Student: How does an antibody grip a surface where charged side chains, which need polar partners, lie beside greasy ones? That is the problem on this Streptomyces helix-turn-helix domain-containing protein.

The target: MKSSPNQDPYLVRRRRVQTGLTQGELAVRAEISQSYMSMLERGHASASAPVLKRLADVLGCEIAELMPPLSAPRVVGAAA

The starting Fv: VH: EVQLVESGGGLVQPGGSLRLSCAASGFDILYHRMHWVRQAPGKGLEWVASIDAAISSTSYADSVKGRFTISADTSKNTAYLQMNSLRAEDTAVYYCARLTAGPDTYWGQGTLVTVSS VL: DIQMTQSPSSLSASVGDRVTITCRASQSINIFVAWYQQKPGKAPKLLIYSSSSLQSGVPSRFSGSRSGTDFTLTISSLQPEDFATYYCQQNYELPFTFGQGTKVEIK

Structure prediction before any mutation:
């Protein structure tokens, strides 16, 4: 992949499998082509915000759960 | 409430052009693929075209490829069907639809296109 | 493209009859068939989605089933308002395709 996609392809695939959907079934329910869904799960395409929302809605999760984890926050000054 | 309202139908000569509009309300067409389906008088339903505005993906039935162009203006929440080089066999009621695998499937009322000398 | 072969093209039936309409897909399409009812001058009305799920507000006399690539719409006891044309539609893969329709007429 030339640059990181908006979605984490591994998290998308893992959530899909946990939900019991094939790649084709997710594509149909998210109203995208099966080839495009395959590209998203291989990291060969980047899902825009509307596409991420459609995937998240079908998978019953939040958009953030399909995205790469944020970097650990830098501690600035304060104690817990 | 979801509503789809088609407009732009009418009488046109063979070889002519028309542009159909589908104004959507109750949802944002950026999030759902929009479809056109037509029905010739006394005949069945024929899928014509679709657009996914989020990824600029279009698809066409073989019978209309090269003559019809689907487009969307998300700022107006409206899909369009530009029909060129019209033929008598394009005479039909044209429906705008949101066709899903679930209960959120909606159809407009249809707009009649008549292609006749 | 996926062909949806619907049969019969028409049938005559009486109120109270059990009516069965079938569609066969030309390839595997999982459960992704919708069934529509259409009356003259009206847009199609969704009855069944995903092969067997009943749309809200549709009477329970309507049901759908799947066996492999064979899909069936059943009306258990035909009512006067059910005389209409019925279509199956696959929404598995573009281009979406419809069956040819089944006109259900009063005997």

Tutor: We can follow it through mutations in the binder's heavy chain (HC) and light chain (LC), each numbered sequentially. Every structure here, and every verdict on binding, is computed rather than measured.

Student: The starting Fv is our baseline. Weaker or stronger: the binder with LC N91F+E93L?

Tutor: Much weaker, by prediction. In CDR-L3, N91 only grazes target V28, and E93 grazes target Q34. The more hydrophobic variant has no reliable placement on the target, and those faint contacts don't explain why.

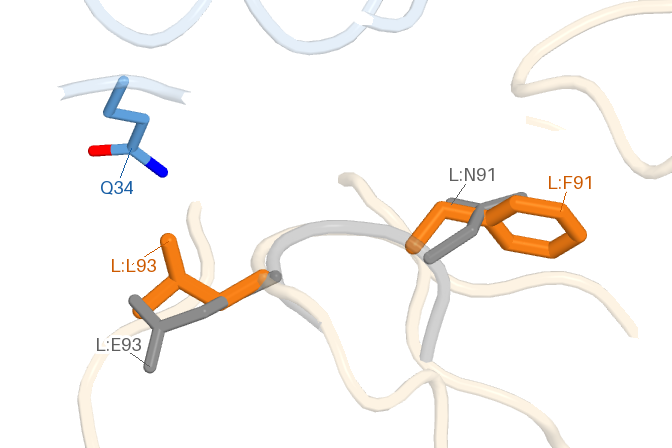
LC N91F+E93L is overlaid on the earlier pose near target Q34, with old side chains gray, new ones orange and target residues blue. Only one of the repeated predictions is pictured each time, with dashes for its possible hydrogen bonds; the text goes by what most predictions agree on, which may be fewer bonds.

Student: Is HC Y31V+R33F better, worse or the same as the baseline?

Tutor: Predicted binding is far worse. In CDR-H1, Y31 rests against target P50 and K53, while the R33 backbone hydrogen-bonds to target E31. The variant's position is uncertain, and either mutation could be responsible.

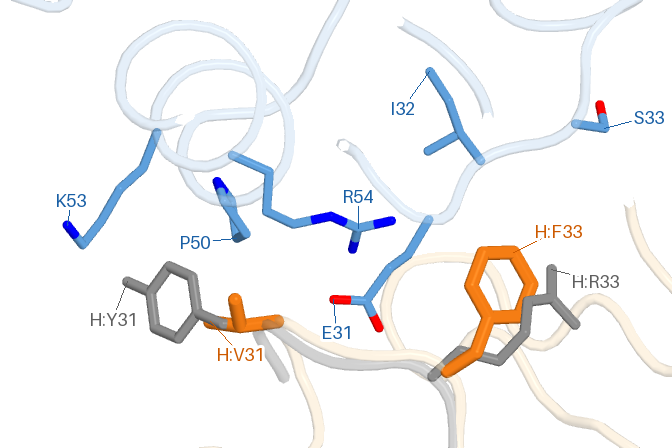
HC Y31V+R33F is overlaid on the earlier pose near target E31, P50 and K53.

Student: Is HC A54G + LC Y92D worth pursuing?

Tutor: No, it is expected to bind far worse. HC A54 touches target P50; LC Y92 covers target V28 and Q34, with a backbone hydrogen bond to the latter. No clear binding mode remains, perhaps because both mutations remove nonpolar surface.

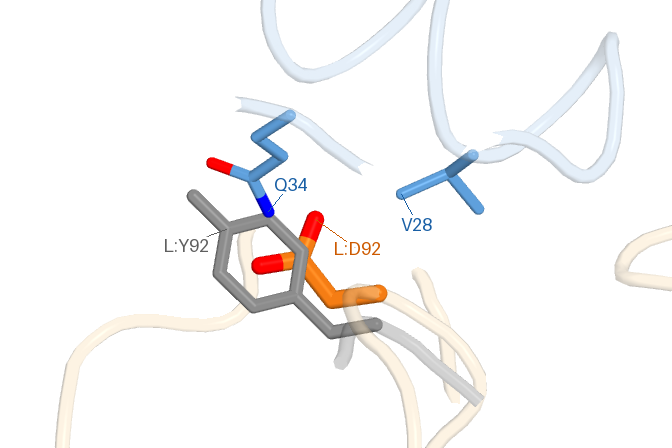
LC Y92D is overlaid on the earlier pose beside target V28 and Q34.

Student: I'm deciding whether to order HC H32R+T105S. Does it bind better or worse?

Tutor: Worse; predicted binding drops steeply. HC H32 hydrogen-bonds to target E31, while HC T105 has no lasting contact. Arginine might seem a natural partner for glutamate, but the variant finds no dependable fit, possibly because it reaches too far.

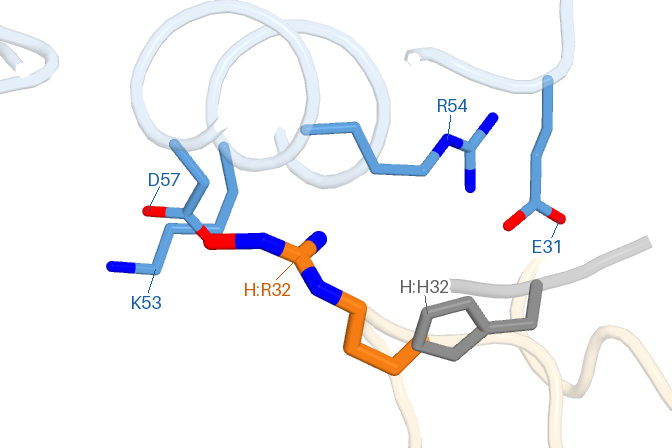
HC H32R is shown with target E31, K53, R54 and D57.

Student: What does HC A54G + LC F32W do to the strength of the complex?

Tutor: Weakens it greatly in the model. LC F32 lies against target E25, V28 and R29 on a helix. Tryptophan may crowd that surface, but the HC A54 methyl beside target P50 also goes, and the new contacts are unresolved.

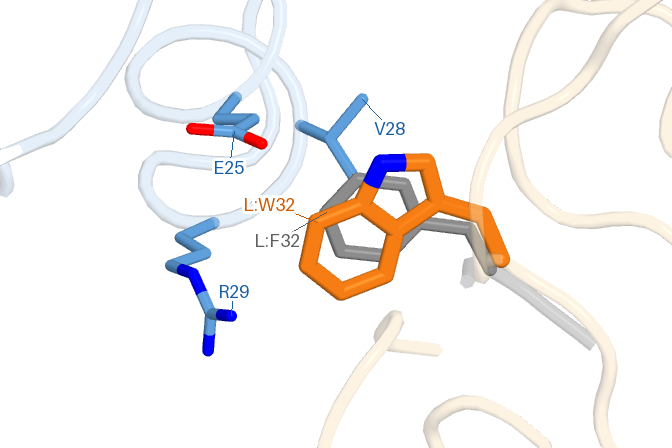
LC F32W is overlaid on the earlier pose against target E25, V28 and R29.

Student: Would HC Y31W + LC Y92L help or hurt?

Tutor: Hurt badly, the prediction says. The ring beside target P50 and K53 grows, and the ring over target V28 and Q34 disappears. With no trustworthy arrangement for the variant, I can only infer that hydrophobicity alone is not enough.

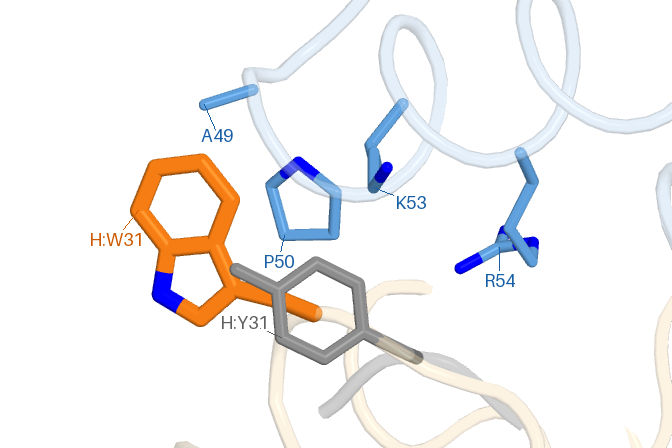
HC Y31W is shown with target P50, K53 and R54.

Student: Weaker or stronger with HC A54G + LC N91L?

Tutor: Much weaker, as computed. HC A54 meets target P50 and LC N91 brushes target V28, but their replacements cannot be placed with confidence. HC A54G recurs in these losses, suggesting its methyl or backbone restraint matters, though it never appears alone.

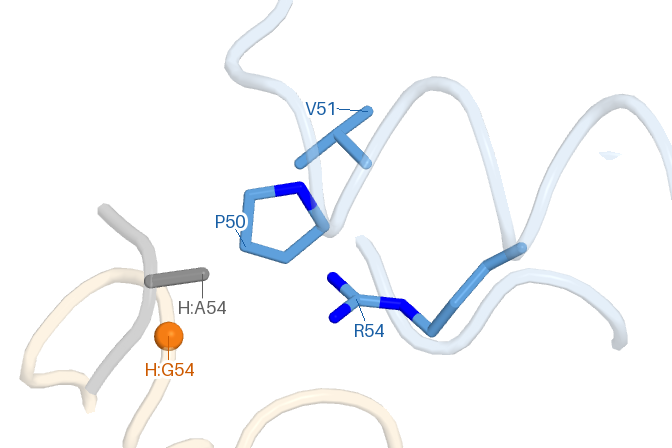
HC A54G is shown with target P50, V51 and R54.

Student: Is HC L30V+R33Y better, worse or the same?

Tutor: Far worse in the prediction. Valine shortens the side chain touching target P50, and tyrosine puts a ring where the HC backbone bonds to target E31. As with HC R33F, no convincing complex forms, so a ring may fit poorly there.

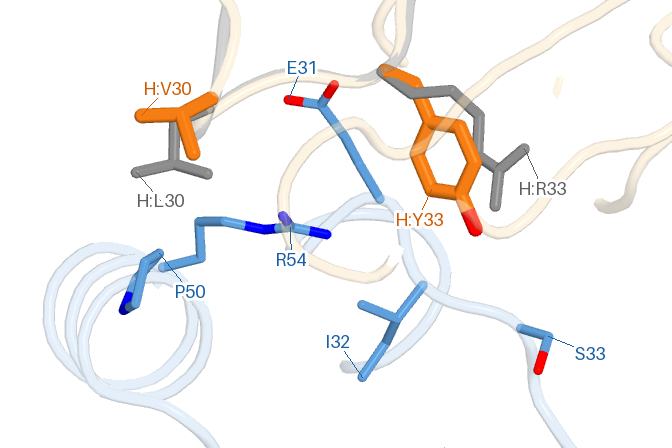
HC L30V+R33Y is overlaid on the earlier pose near target E31, P50 and R54.

Student: Is HC R33N+M34I worth pursuing?

Tutor: Yes, it is predicted to bind better, and it becomes the baseline. HC N33 keeps the backbone hydrogen bond to target E31 and adds one from its side chain to that residue's backbone. Shedding a positive charge near target R54 may help too. Neither methionine nor isoleucine at HC 34 makes steady contact, though an indirect contribution is possible.

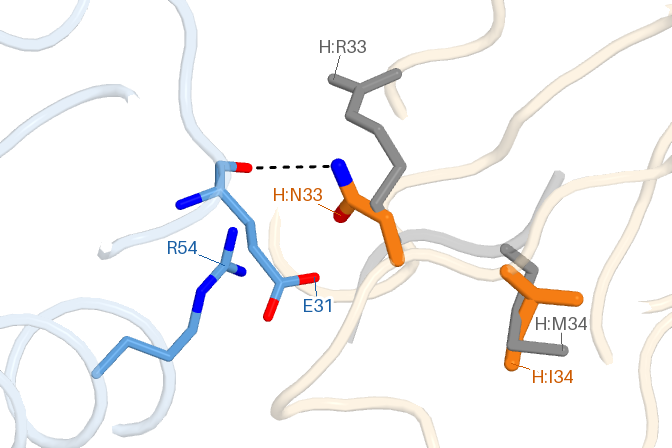
HC R33N+M34I is shown with target E31 and R54.

Student: Suppose I order HC N33H + LC N30Y. Better or worse than this baseline?

Tutor: Worse; computed binding falls sharply. Histidine keeps both hydrogen bonds and also leans against target E31, while LC 30 loses its faint touch on target E25. The contacts don't account for so large a drop.

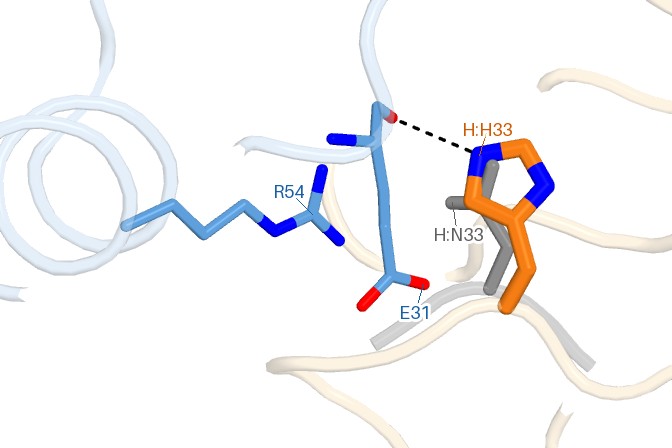
HC N33H is shown with target E31 and R54.

Student: What does LC N91A+Y92P do to the complex?

Tutor: Weakens it severely, by prediction. LC N91 skims target V28, while LC Y92 lies over target V28 and Q34 and hydrogen-bonds to the glutamine. Proline removes the aromatic ring and constrains the backbone, which may be why no definite fit emerges.

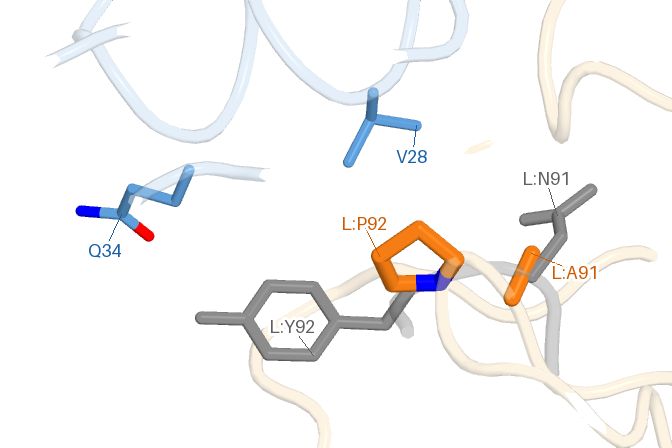
LC N91A+Y92P is shown with target V28 and Q34.

Student: Would HC N33S + LC N30S help or hurt?

Tutor: It is expected to hurt a lot. Serine may be too short to reproduce the HC N33 bond to the target E31 backbone; LC N30 has only a glancing contact with target E25. The variant's geometry is too uncertain to check that.

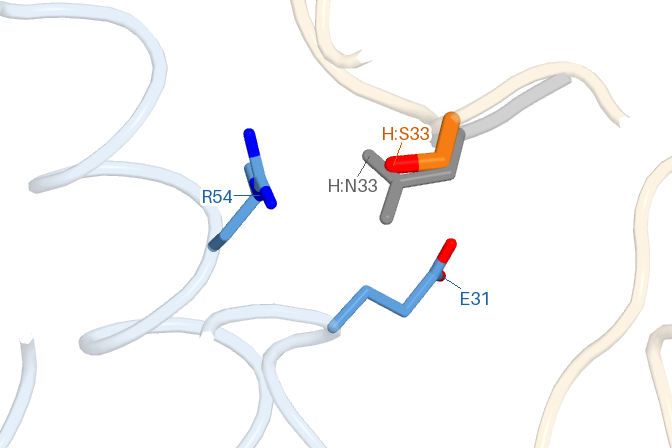
HC N33S is overlaid on the earlier pose near target E31 and R54.

Student: Weaker or stronger: HC D52Q + LC Y92N?

Tutor: Much weaker in the model. HC D52, in CDR-H2, forms a salt bridge with target R54, which neutral glutamine cannot do. The ring over target V28 and Q34 goes too, and either loss could explain why the binder no longer settles clearly.

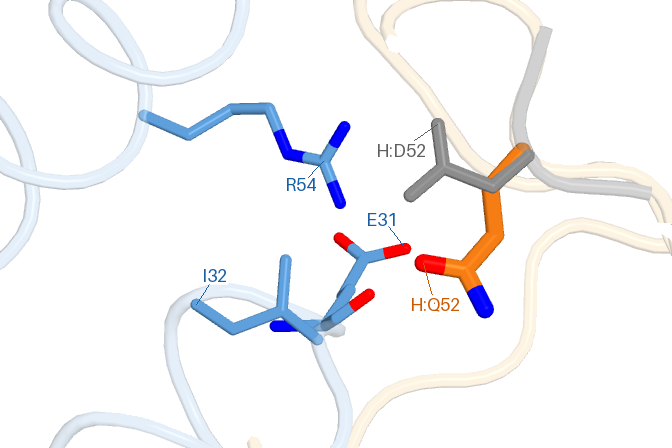
HC D52Q is overlaid on the earlier pose near target E31, I32 and R54.

Student: Is HC I55F + LC I31F better, worse or the same?

Tutor: Far worse, as predicted binding goes. HC I55 sits against target Y36, and LC I31 just reaches target R29. Phenylalanine may be too bulky at either spot, though there is no reliable structure to show it.

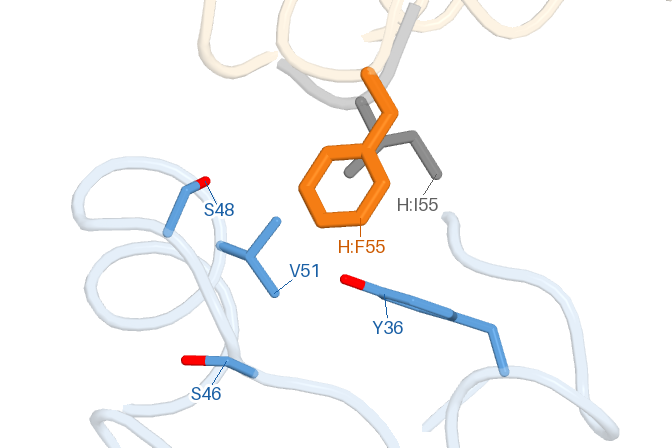
HC I55F is overlaid on the earlier pose near target Y36, S48 and V51.

Student: Is HC D52E + LC F32D worth pursuing?

Tutor: No, modelled binding is far worse. Glutamate keeps the charge facing target R54 but lengthens its reach. Aspartate replaces the ring on target E25, V28 and R29, and may repel that glutamate. The new contacts are unknown, so HC D52E cannot be judged separately.

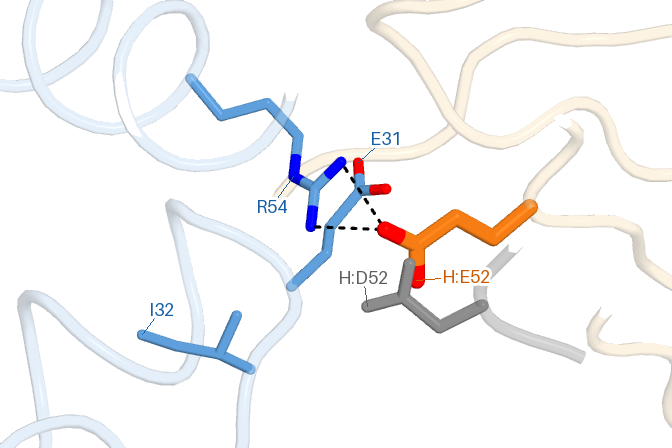
HC D52E is shown with target E31, I32 and R54.

Student: If I order HC Y31T + LC N91G, does it bind better or worse?

Tutor: Worse, by a wide predicted margin. HC Y31 spans target P50, K53 and R54 in this baseline, and threonine may fall short. Glycine at LC 91, beside target V28, may loosen its loop. The variant has no well-defined position.

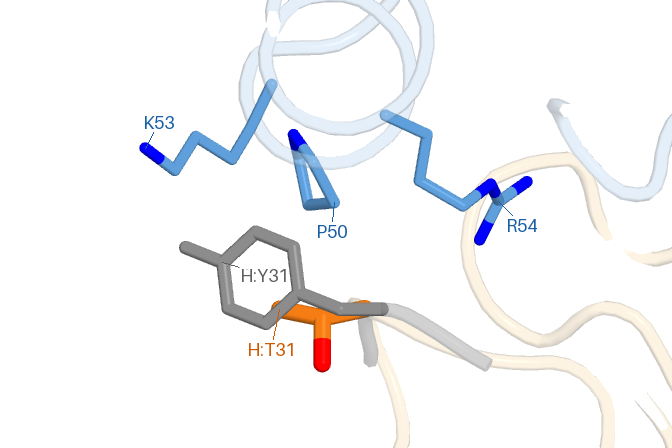
HC Y31T is shown with target P50, K53 and R54.

Student: What does HC Y31L + LC N91V do to the complex?

Tutor: Strengthens it, by prediction, and both mutations join the baseline. HC L31 still nestles against target P50 and K53, and its backbone now hydrogen-bonds to target R54. Leucine may offer reach that valine and threonine lack, without the bulk of tyrosine or tryptophan. LC V91 still only grazes target V28, but this round cannot divide the credit.

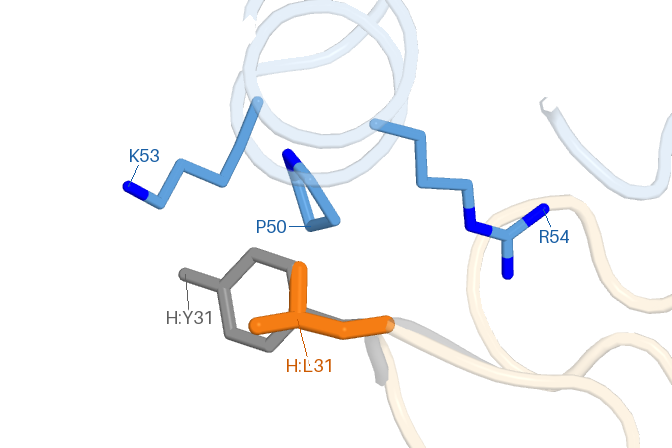
HC Y31L is shown with target P50, K53 and R54.

Student: Would HC H32F + LC Y92T help or hurt?

Tutor: Hurt greatly, in the model. HC H32 both touches and hydrogen-bonds to target E31, and phenylalanine's side chain cannot make that bond. Threonine probably covers target V28 and Q34 less well than tyrosine. No credible docking remains.

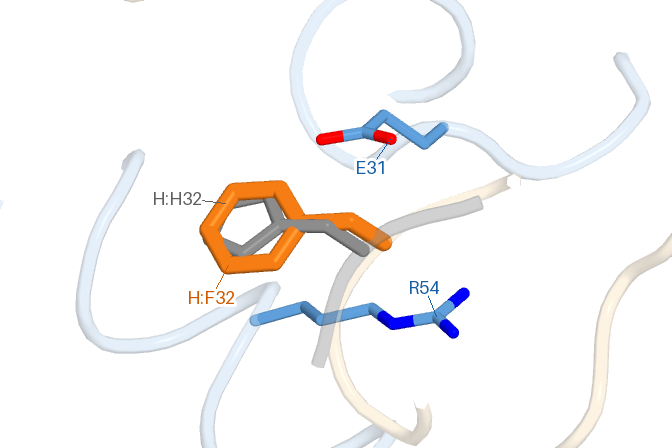
HC H32F is overlaid on the earlier pose near target E31 and R54.

Student: Which design comes out best?

Tutor: The one with HC Y31L+R33N+M34I + LC N91V. It is predicted to bind far better than the start, with moderate confidence in its interface.

Its sequence: VH: EVQLVESGGGLVQPGGSLRLSCAASGFDILLHNIHWVRQAPGKGLEWVASIDAAISSTSYADSVKGRFTISADTSKNTAYLQMNSLRAEDTAVYYCARLTAGPDTYWGQGTLVTVSS VL: DIQMTQSPSSLSASVGDRVTITCRASQSINIFVAWYQQKPGKAPKLLIYSSSSLQSGVPSRFSGSRSGTDFTLTISSLQPEDFATYYCQQVYELPFTFGQGTKVEIK

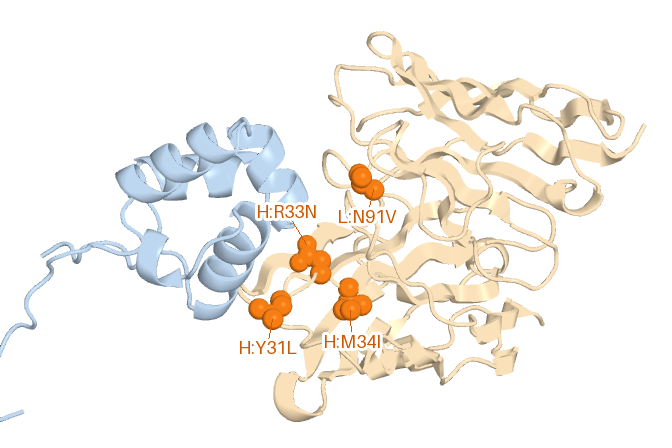
The whole final complex shows the target in pale blue, the binder in pale orange and the mutated side chains as orange spheres.

Student: So what does this target want from a binder?

Tutor: The predictions favor well-matched polar partners: HC H32 and N33 hydrogen-bonding to target E31, and acidic HC D52 plus the backbones of HC 30 and 31 holding target R54. Around them, they favor aliphatic side chains, with HC L30, L31 and A54 on target P50 and HC I55 on target Y36. The light chain supplies rings, LC F32 on target E25 and V28 and LC Y92 on target V28 and Q34, while LC N30 hydrogen-bonds to target E25.

They argue against removing those rings or the salt bridge, adding aromatic bulk, or introducing glycine at HC 54 or LC 91. Since every mutation comes paired with another, each single-position preference remains an inference.